Substitutions in a minibinder against a Streptomyces DUF6415 protein

The target is a DUF6415 family natural product biosynthesis protein from Streptomyces, or possibly one domain of it.

Target sequence: MTTSSTPAAEPIDFTQIESAVDRALSWRTVTPPFPGMTGLEPVLLRHVGQLLRFVEQRADELPRHSVGRALCDSAVNRTHEVLAAGPCGTTDQARADYVYDLGRVCSRLLGNVPGARP

Starting binder sequence: SEEERLIYRLMREVVREAYRSGRRSKPYALAFRRALEAASEAGGAMMADRFVRSFARYLRNTGRAELLERLLEALREEDPELYRAVKYILLD

Predicted starting complex, target first:
Amino acid sequence: MTTSSTPAAEPIDFTQIESAVDRALSWRTVTPPFPGMTGLEPVLLRHVGQLLRFVEQRADELPRHSVGRALCDSAVNRTHEVLAAGPCGTTDQARADYVYDLGRVCSRLLGNVPGARP
Amino acid sequence: SEEERLIYRLMREVVREAYRSGRRSKPYALAFRRALEAASEAGGAMMADRFVRSFARYLRNTGRAELLERLLEALREEDPELYRAVKYILLD
């Protein structure tokens, strides 16, 4: 018997996720800290967690040697690498780099979710 | 290495098809998809990712940035699902 304390998955709010991604990617050239940086990190982590479930499920539904599965697996692998590494330190620059990396993997995952709009 | 030679051959074939297709989106998008399929068959997720990143870099480094823009538009028109999956890899 599996027990879960995690709430049931919410439907994907693509507009909300795209907004967070756009904010994360828009600050690439701005000297940190930038407005909302600290609050954006946990938002992106939540979105990445939600999207990982959907992309892993999609990969399982695709033929083993298909391009679609390869791209899903690639996005999942890259996401796990970013999450495992975490921020490279406690400086504002380390946090900004991490937020940018989260935005990057979030956008890759989003591109592999069924029903996502162009 | 053999992987690098495969990637290079696939990239050159896609560019050849891009020029052969003129302004037509469908032949170009199909050529890209076929090359990506060949990369995926040869080495799965790692090779597919490497091909997409290498192709974007190849186009920029050889002065063919317009082919990259054409590819993005061709994919958006002809294969929206693939477009979304690869666009941020191509734009990186």
């Amino acid at each position: 018997m599996t027990t879960s304390s995690t709430p049931a998955a919410e439907p994907i709010d693509f507009t909300q996720i795209e907004s967070a991604v756009d904010r994360a990617l828009s600050w690439r050239t701005v000297t940190p800290p930038f407005p909302g940086m600290t609050g954006l990190e946990p938002v992106l982590l939540r979105h990445v967690g939600q999207l990982l479930r959907f992309v892993e499920q999609r990969a399982d539904e695709l033929p083993r040697h298909s391009v679609g599965r390869a791209l899903c697996d690639s996005a999942v692998n890259r996401t796990h690498e970013v999450l495992a590494a975490g921020p490279c330190g406690t400086t504002d620059q380390a946090r900004a780099d991490y937020v940018y990396d989260l935005g990057r993997v979030c956008s890759r995952l989003l591109g592999n979710v069924p029903g996502a709009r162009p | 290495s053999e992987e690098e030679r495969l990637i290079y051959r696939l990239m050159r074939e896609v560019v050849r098809e891009a020029y052969r297709s003129g302004r037509r989106s469908k032949p170009y998008a199909l050529a890209f998809r076929r090359a990506l399929e060949a990369a995926s068959e040869a080495g799965g997720a790692m090779m597919a990712d490497r091909f997409v990143r290498s192709f974007a870099r190849y186009l920029r480094n050889t002065g063919r940035a317009e082919l990259l823009e054409r590819l993005l538009e061709a994919l958006r028109e002809e294969d929206p699902e693939l477009y979304r999956a690869v666009k941020y890899i191509l734009l990186d």

All structures and outcomes here are computed predictions, untested by experiment.

1. Problem: In the starting binder, the first baseline, Glu37 rests against target Val67. Would changing glutamate 37 to leucine compromise the binder's hold? Solution: Yes, the predicted hold weakens, and the baseline stays. Leu37 meets target Leu71 in a different pose, so the added hydrophobic group may favor a less suitable docking arrangement.

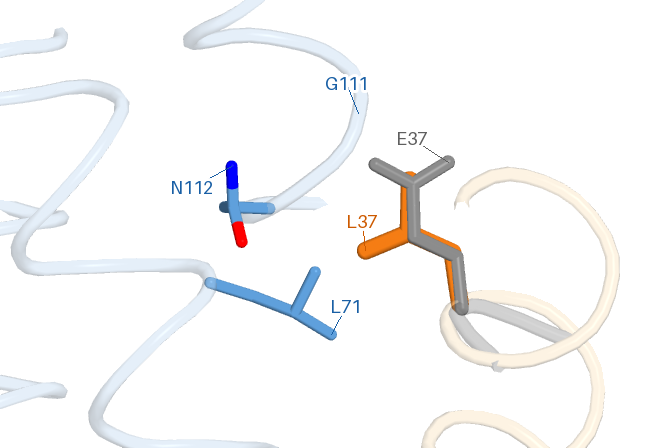
Glutamate 37 to leucine, with the old binder overlaid on the new pose, showing the old side chain in gray, the new in orange, and target Leu71, Gly111 and Asn112 in blue. In every panel, a dashed line is a polar contact in that particular model; the text counts only contacts that most of the models share.

2. Problem: Binder Leu36 touches target Val67, and binder Tyr88 touches target Ser107. Is binding lower or higher after changing leucine 36 to phenylalanine and tyrosine 88 to glutamine? Solution: Predicted binding is much lower, and neither substitution is kept. No reliable pose emerges; crowding at 36 or losing the ring at 88 could be responsible.

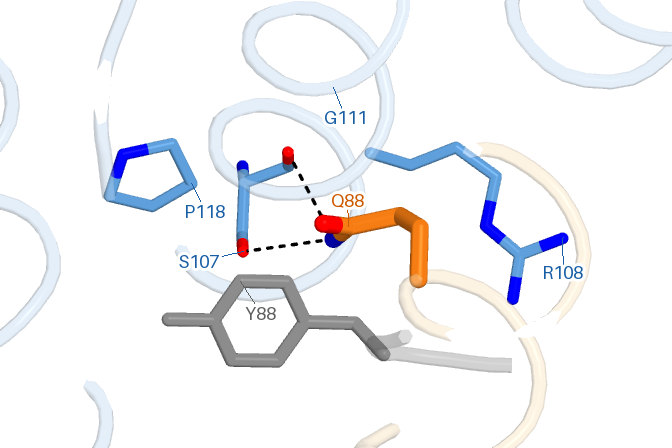
Tyrosine 88 to glutamine, with target Ser107, Arg108, Gly111 and Pro118.

3. Problem: Binder Asp49 hydrogen-bonds to target Ser74 and forms a salt bridge with target Arg108, while binder Tyr88 meets target Ser107. Does changing aspartate 49 to leucine and tyrosine 88 to arginine improve affinity? Solution: No, expected affinity is far poorer, so the baseline stands. Docking becomes uncertain, plausibly because leucine cannot make aspartate's polar bonds and arginine brings positive charge toward target arginines.

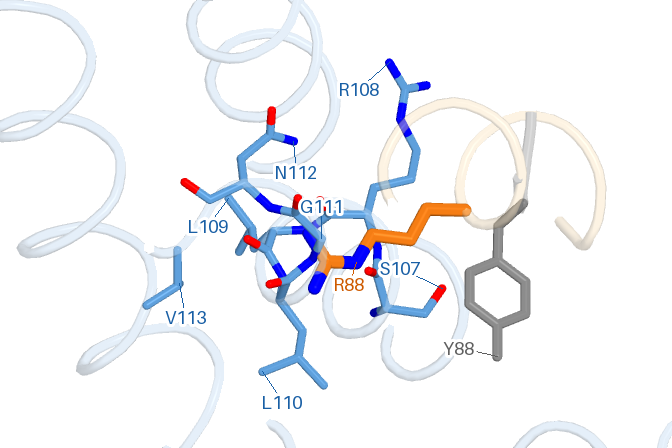
Tyrosine 88 to arginine, overlaid on the earlier pose near target Ser107, Arg108 and Gly111.

4. Problem: Binder Glu41 has no consistent target partner, and binder Val86 lies against target Leu71. If glutamate 41 were changed to arginine and valine 86 to threonine, would binding suffer? Solution: No, modelled binding improves, and this variant becomes the baseline. Thr86, similar to valine in shape, still touches target Leu71, and Arg41 finds no lasting partner. The contacts do not explain the gain, and neither substitution can be credited alone.

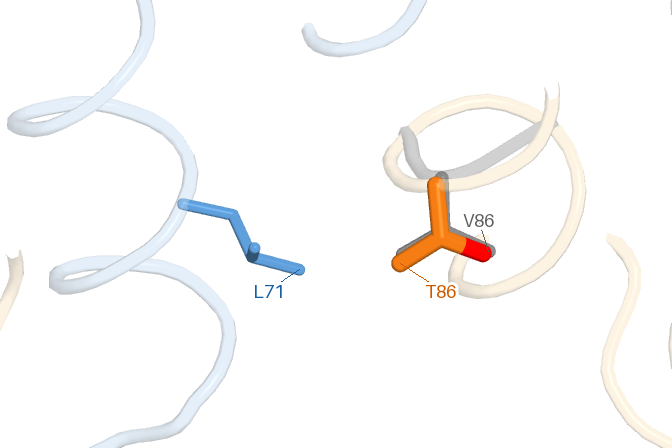
Valine 86 to threonine, with target Leu71.

5. Problem: Binder Ala85 touches target Leu71 and shares a backbone hydrogen bond with target Gly111; binder Asp92 forms a salt bridge with target Arg104. What is the net effect of changing alanine 85 and aspartate 92 to arginine? Solution: Essentially none is predicted, and the baseline stays. The pose changes, with Arg85 against target His65, Ser66, Val67 and Ala70, and Arg92 lacking a steady partner. The new contacts may offset those lost.

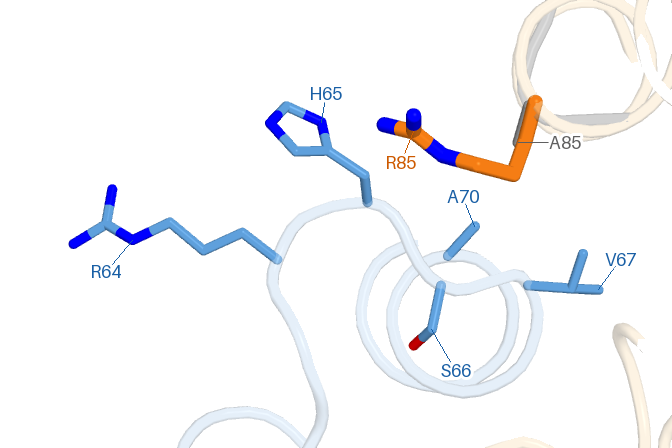
Alanine 85 to arginine near target His65, Ser66, Val67 and Ala70, with the old binder overlaid on the new pose.

6. Problem: Binder Arg41 has no stable contact, while binder Ala45 nestles against target Ala70, Asp73 and Ser74. Would changing arginine 41 to valine and alanine 45 to glycine compromise the hold? Solution: Yes, the computed hold weakens sharply, and both are dropped. Val41 remains unengaged, and Gly45 only grazes target Ala70 and Ser74. Losing alanine's methyl group probably costs packing and helix stability, though its effect is not isolated.

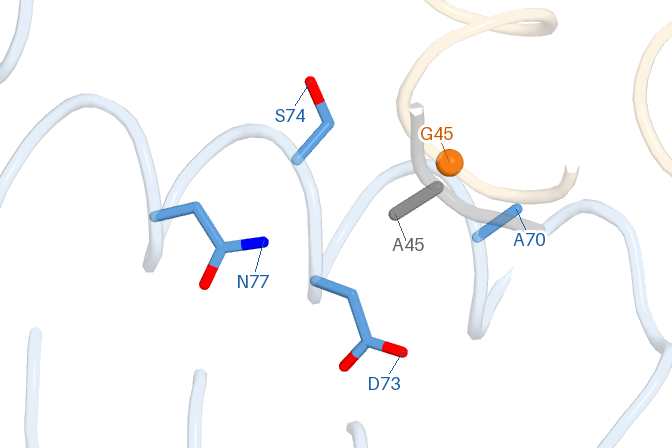
Alanine 45 to glycine, with target Ala70, Asp73, Ser74 and Asn77.

7. Problem: Binder Ala45 sits against target Ala70, Asp73 and Ser74, and binder Leu82 brushes target Val67 and Leu71. Is binding lower or higher after changing alanine 45 to histidine and leucine 82 to glutamate? Solution: It is predicted to be far lower, so the baseline remains. The binder cannot be placed reliably. Histidine may be too bulky, and glutamate may put charge beside a hydrophobic patch.

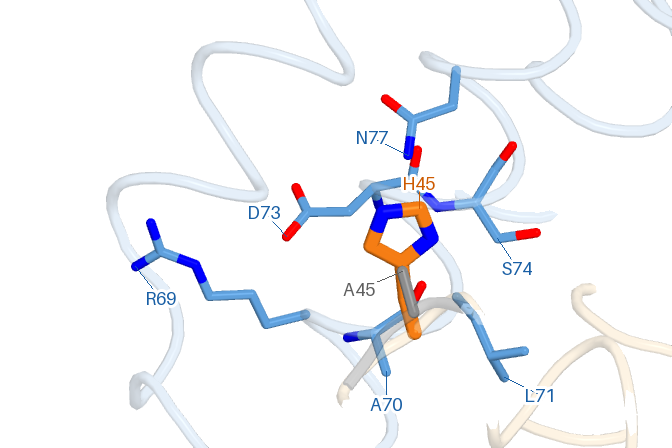
Alanine 45 to histidine, overlaid on the earlier pose near target Ala70, Asp73 and Ser74.

8. Problem: Binder Arg84 touches target Gly111 and Pro118, and binder Ala85 engages target Leu71 and Gly111. Does changing arginine 84 to glutamate and alanine 85 to arginine give better affinity? Solution: No, modelled affinity is much poorer, and neither is retained. No trustworthy pose results. Arg85 is tolerated in variant 5, but with another pose and companion substitution, so either its bulk or the charge reversal at 84 could matter here.

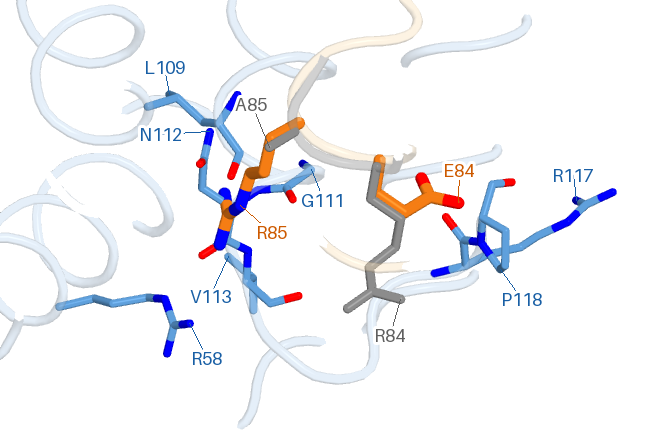
Arginine 84 to glutamate and alanine 85 to arginine, overlaid on the earlier pose near target Gly111, Arg117 and Pro118.

9. Problem: Binder Ala45 contacts target Ala70, Asp73 and Ser74, and binder Tyr88 contacts target Ser107. If alanine 45 were changed to threonine and tyrosine 88 to serine, would binding suffer? Solution: Yes, predicted binding suffers greatly, leaving the baseline unchanged. The binder's placement is unresolved. Branched threonine may fit poorly against the target helix, while serine offers little of tyrosine's packing surface.

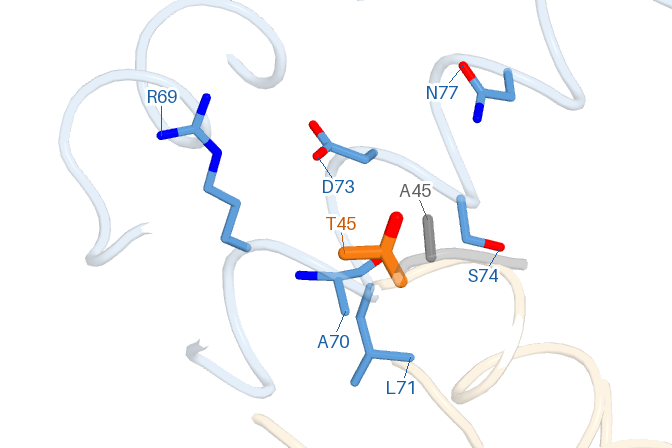
Alanine 45 to threonine, overlaid on the earlier pose near target Ala70, Asp73 and Ser74.

10. Problem: Binder Leu36 leans on target Val67, while binder Arg41 lacks a regular partner. What is the net effect of changing leucine 36 to lysine and arginine 41 to alanine? Solution: A large loss in binding is expected, and the pair is discarded. There is no dependable pose. Charged lysine probably suits target Val67 poorly, although losing Arg41 may also contribute.

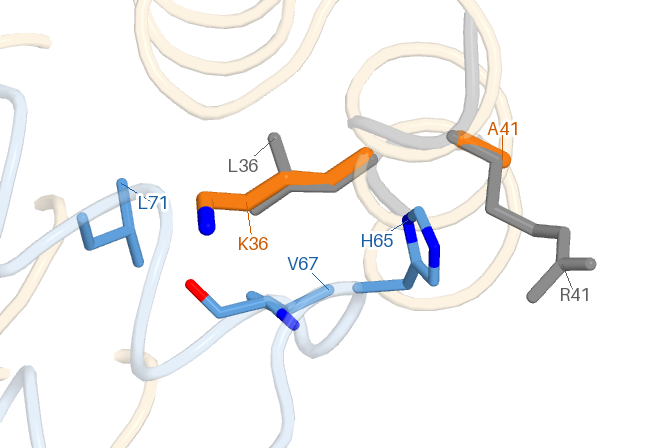
Leucine 36 to lysine and arginine 41 to alanine, overlaid on the earlier pose near target His65, Val67 and Leu71.

11. Problem: Binder Asp49 bonds with target Ser74 and Arg108, and binder Tyr88 rests on target Ser107. Would changing aspartate 49 and tyrosine 88 to arginine compromise the hold? Solution: Yes, severely in the prediction, so the baseline stands. Docking is unreliable. The variant gives up a salt bridge, and both new arginines may repel target Arg108.

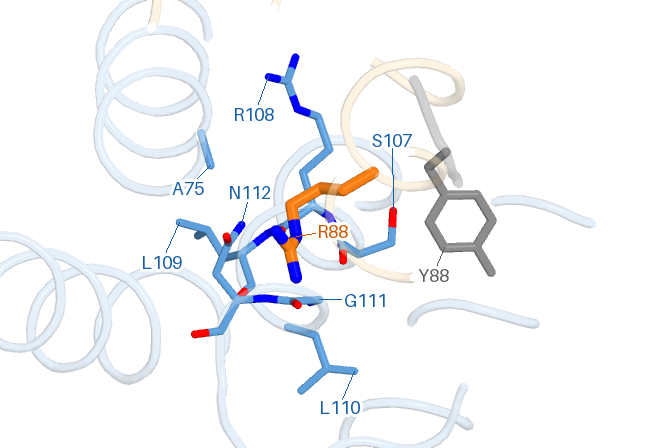
Tyrosine 88 to arginine, overlaid on the earlier pose near target Ser107, Arg108 and Asn112.

12. Problem: Binder Ser40 only skims target His65, Ser66 and Ala70. Is binding lower or higher after changing serine 40 to valine? Solution: Predicted binding is higher, making this the new baseline. Val40 fits against target Val67 and Ala70, probably filling out the hydrophobic patch. Elsewhere, binder Tyr88 gains a hydrogen bond with target Arg104 involving the backbone, while binder Lys87 loses contact with target Pro118.

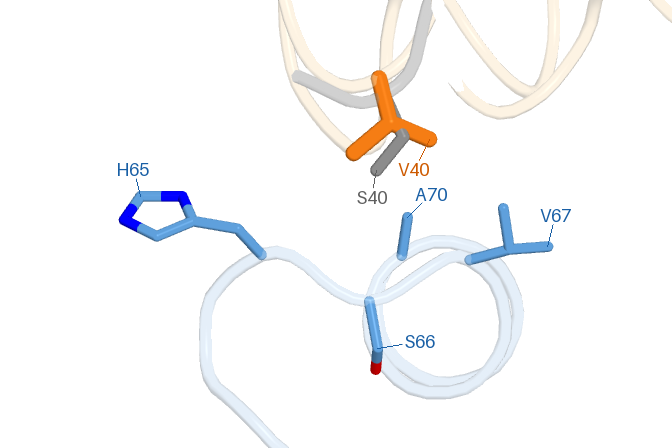
Serine 40 to valine, with target His65, Ser66, Val67 and Ala70.

13. Problem: Binder Val40 now touches target Val67 and Ala70. Does changing valine 40 to leucine give better affinity than the baseline has? Solution: No, computed affinity is poorer, and valine stays. Leu40 also reaches target Ser66, and binder Asp49 gains packing with target Ser74, but binder Ala45 loses its packing with target Asp73 and Ser74. The longer side chain may wedge the surfaces apart there.

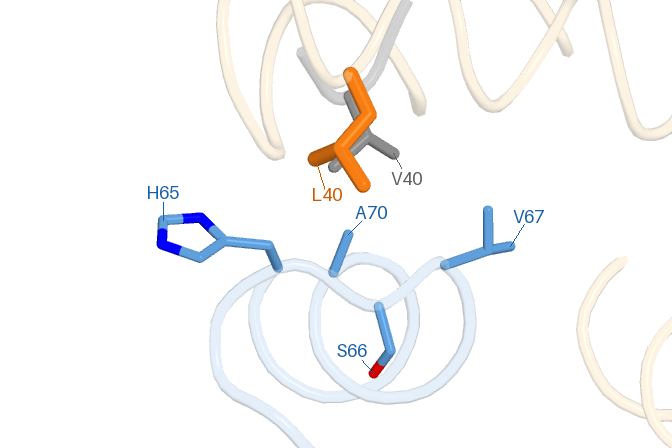
Valine 40 to leucine, with target His65, Ser66, Val67 and Ala70.

14. Problem: Binder Tyr88 engages target Arg104 and Ser107, and binder Ile89 lies along target Arg108. If tyrosine 88 were changed to threonine and isoleucine 89 to arginine, would binding suffer? Solution: Yes, modelled binding falls steeply, and neither is kept. No convincing pose appears. Losing the aromatic ring and adding positive charge beside target arginines are both plausible causes.

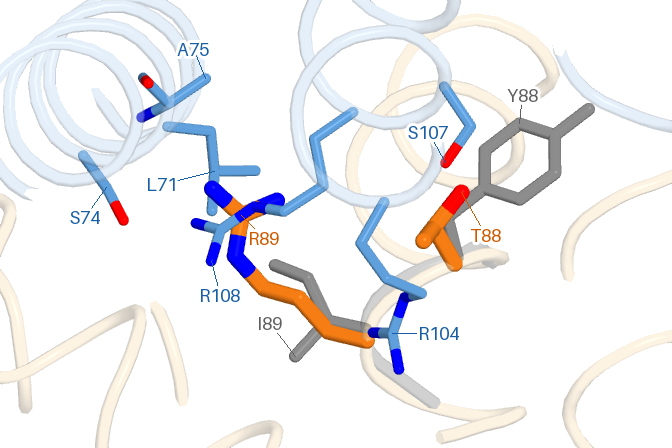
Tyrosine 88 to threonine and isoleucine 89 to arginine, overlaid on the earlier pose near target Arg104, Ser107 and Arg108.

15. Problem: Binder Val40 meets target Val67 and Ala70. Binder Arg84 spans target Gly111, Ala116, Arg117 and Pro118, hydrogen-bonding to the Ala116 backbone. What is the net effect of changing valine 40 to serine and arginine 84 to tyrosine? Solution: A loss in binding is predicted, so the baseline stays. Ser40 makes only glancing contact, Tyr84 retains just target Gly111 and Arg117, and binder Tyr88 loses its bond to target Arg104. Variant 12 suggests that restoring serine contributes; tyrosine's share is unclear.

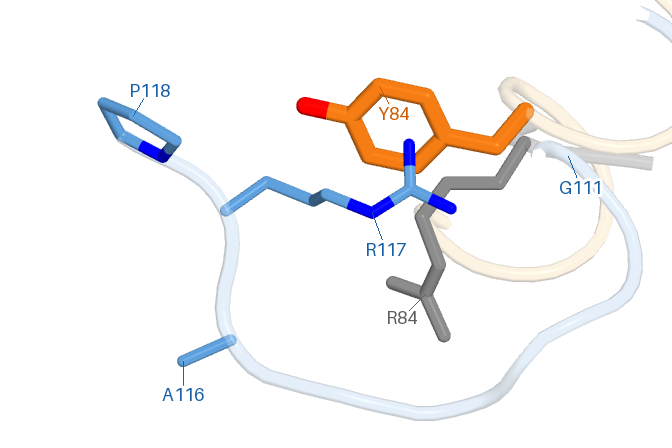
Arginine 84 to tyrosine, with target Gly111, Ala116, Arg117 and Pro118.

16. Problem: Binder Ile89 rests against target Arg108. Would changing isoleucine 89 to aspartate compromise the hold? Solution: Yes, the hold is expected to loosen, and isoleucine stays. Asp89 still touches target Arg108 and forms salt bridges with it and target Arg104, but binder Tyr88 loses its bond to Arg104. The new bridges may not repay the cost of stripping water from aspartate and losing hydrophobic surface.

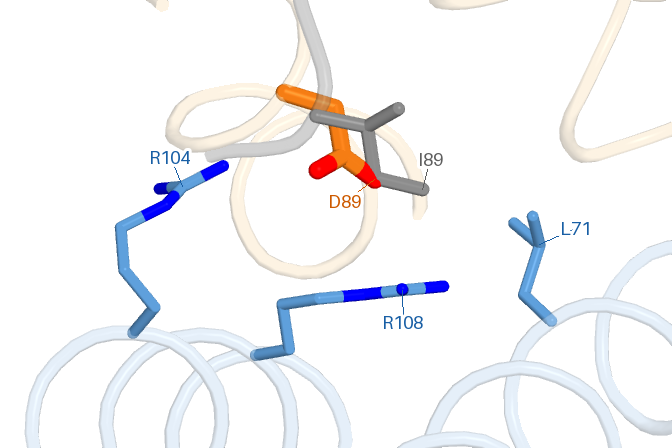
Isoleucine 89 to aspartate, with target Leu71, Arg104 and Arg108.

17. Problem: Binder Leu36 touches target Val67, and binder Arg53 sits near the like-charged target Arg78. Is binding lower or higher after changing leucine 36 to phenylalanine and arginine 53 to alanine? Solution: Predicted binding is far lower, and both are rejected. The pose is uncertain. Phenylalanine, also present in variant 2, may crowd the interface enough to outweigh any eased repulsion, but it is never tested alone.

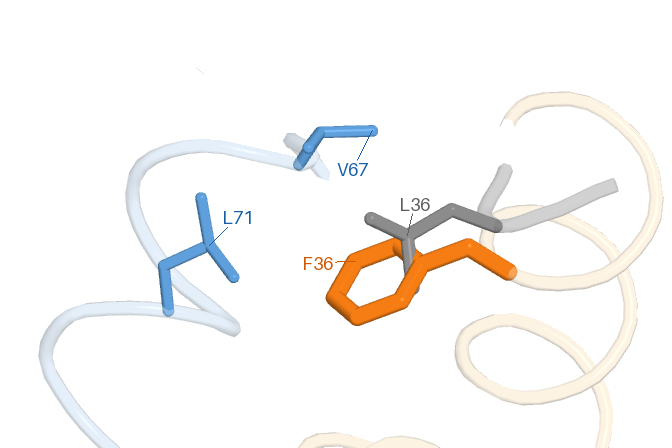
Leucine 36 to phenylalanine, with target Val67 and Leu71.

The best design is variant 12, combining serine 40 to valine, glutamate 41 to arginine and valine 86 to threonine. It is predicted to bind far better than the starting binder, with a confidently modelled interface.

Final binder sequence: SEEERLIYRLMREVVREAYRSGRRSKPYALAFRRALEAAVRAGGAMMADRFVRSFARYLRNTGRAELLERLLEALREEDPELYRATKYILLD

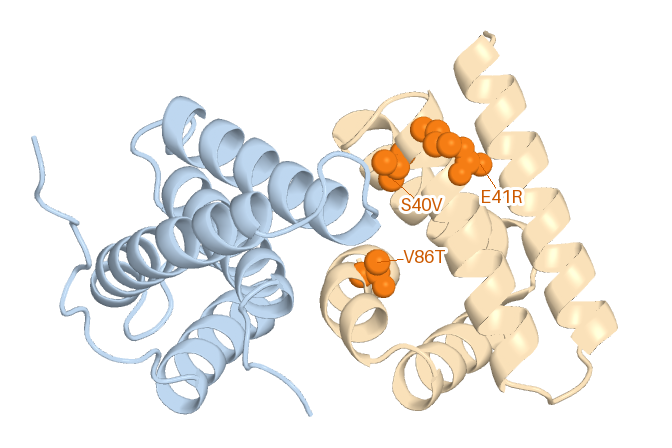
The whole final complex, with the target pale blue, the binder pale orange and side chains that differ from the start as orange spheres.

The predictions favor closely fitted coverage of target Val67, Ala70 and Leu71. On the binder, that means leucine at 36, valine rather than serine or leucine at 40, and a small alanine at 45, with Ala85 and Thr86 against target Leu71. Binder position 37 does better with glutamate than leucine.

Around this patch, the favored design pairs binder Asp49, Glu81 and Asp92 with target Arg108, Arg58 and Arg104, respectively, although Glu81 is never varied. Binder Arg84 reaches the target loop from Ala116 to Pro118, while the binder's aromatic Tyr88 and hydrophobic Ile89 cover target Ser107 and Arg108.

The predictions disfavor aspartate at binder position 89, despite its salt bridges. Less directly, because the substitutions come in pairs, they argue against extra bulk or charge at 36, shrinking or enlarging Ala45, removing the Tyr88 ring, and placing arginine at 49, 88 or 89 beside the target's own positive charges.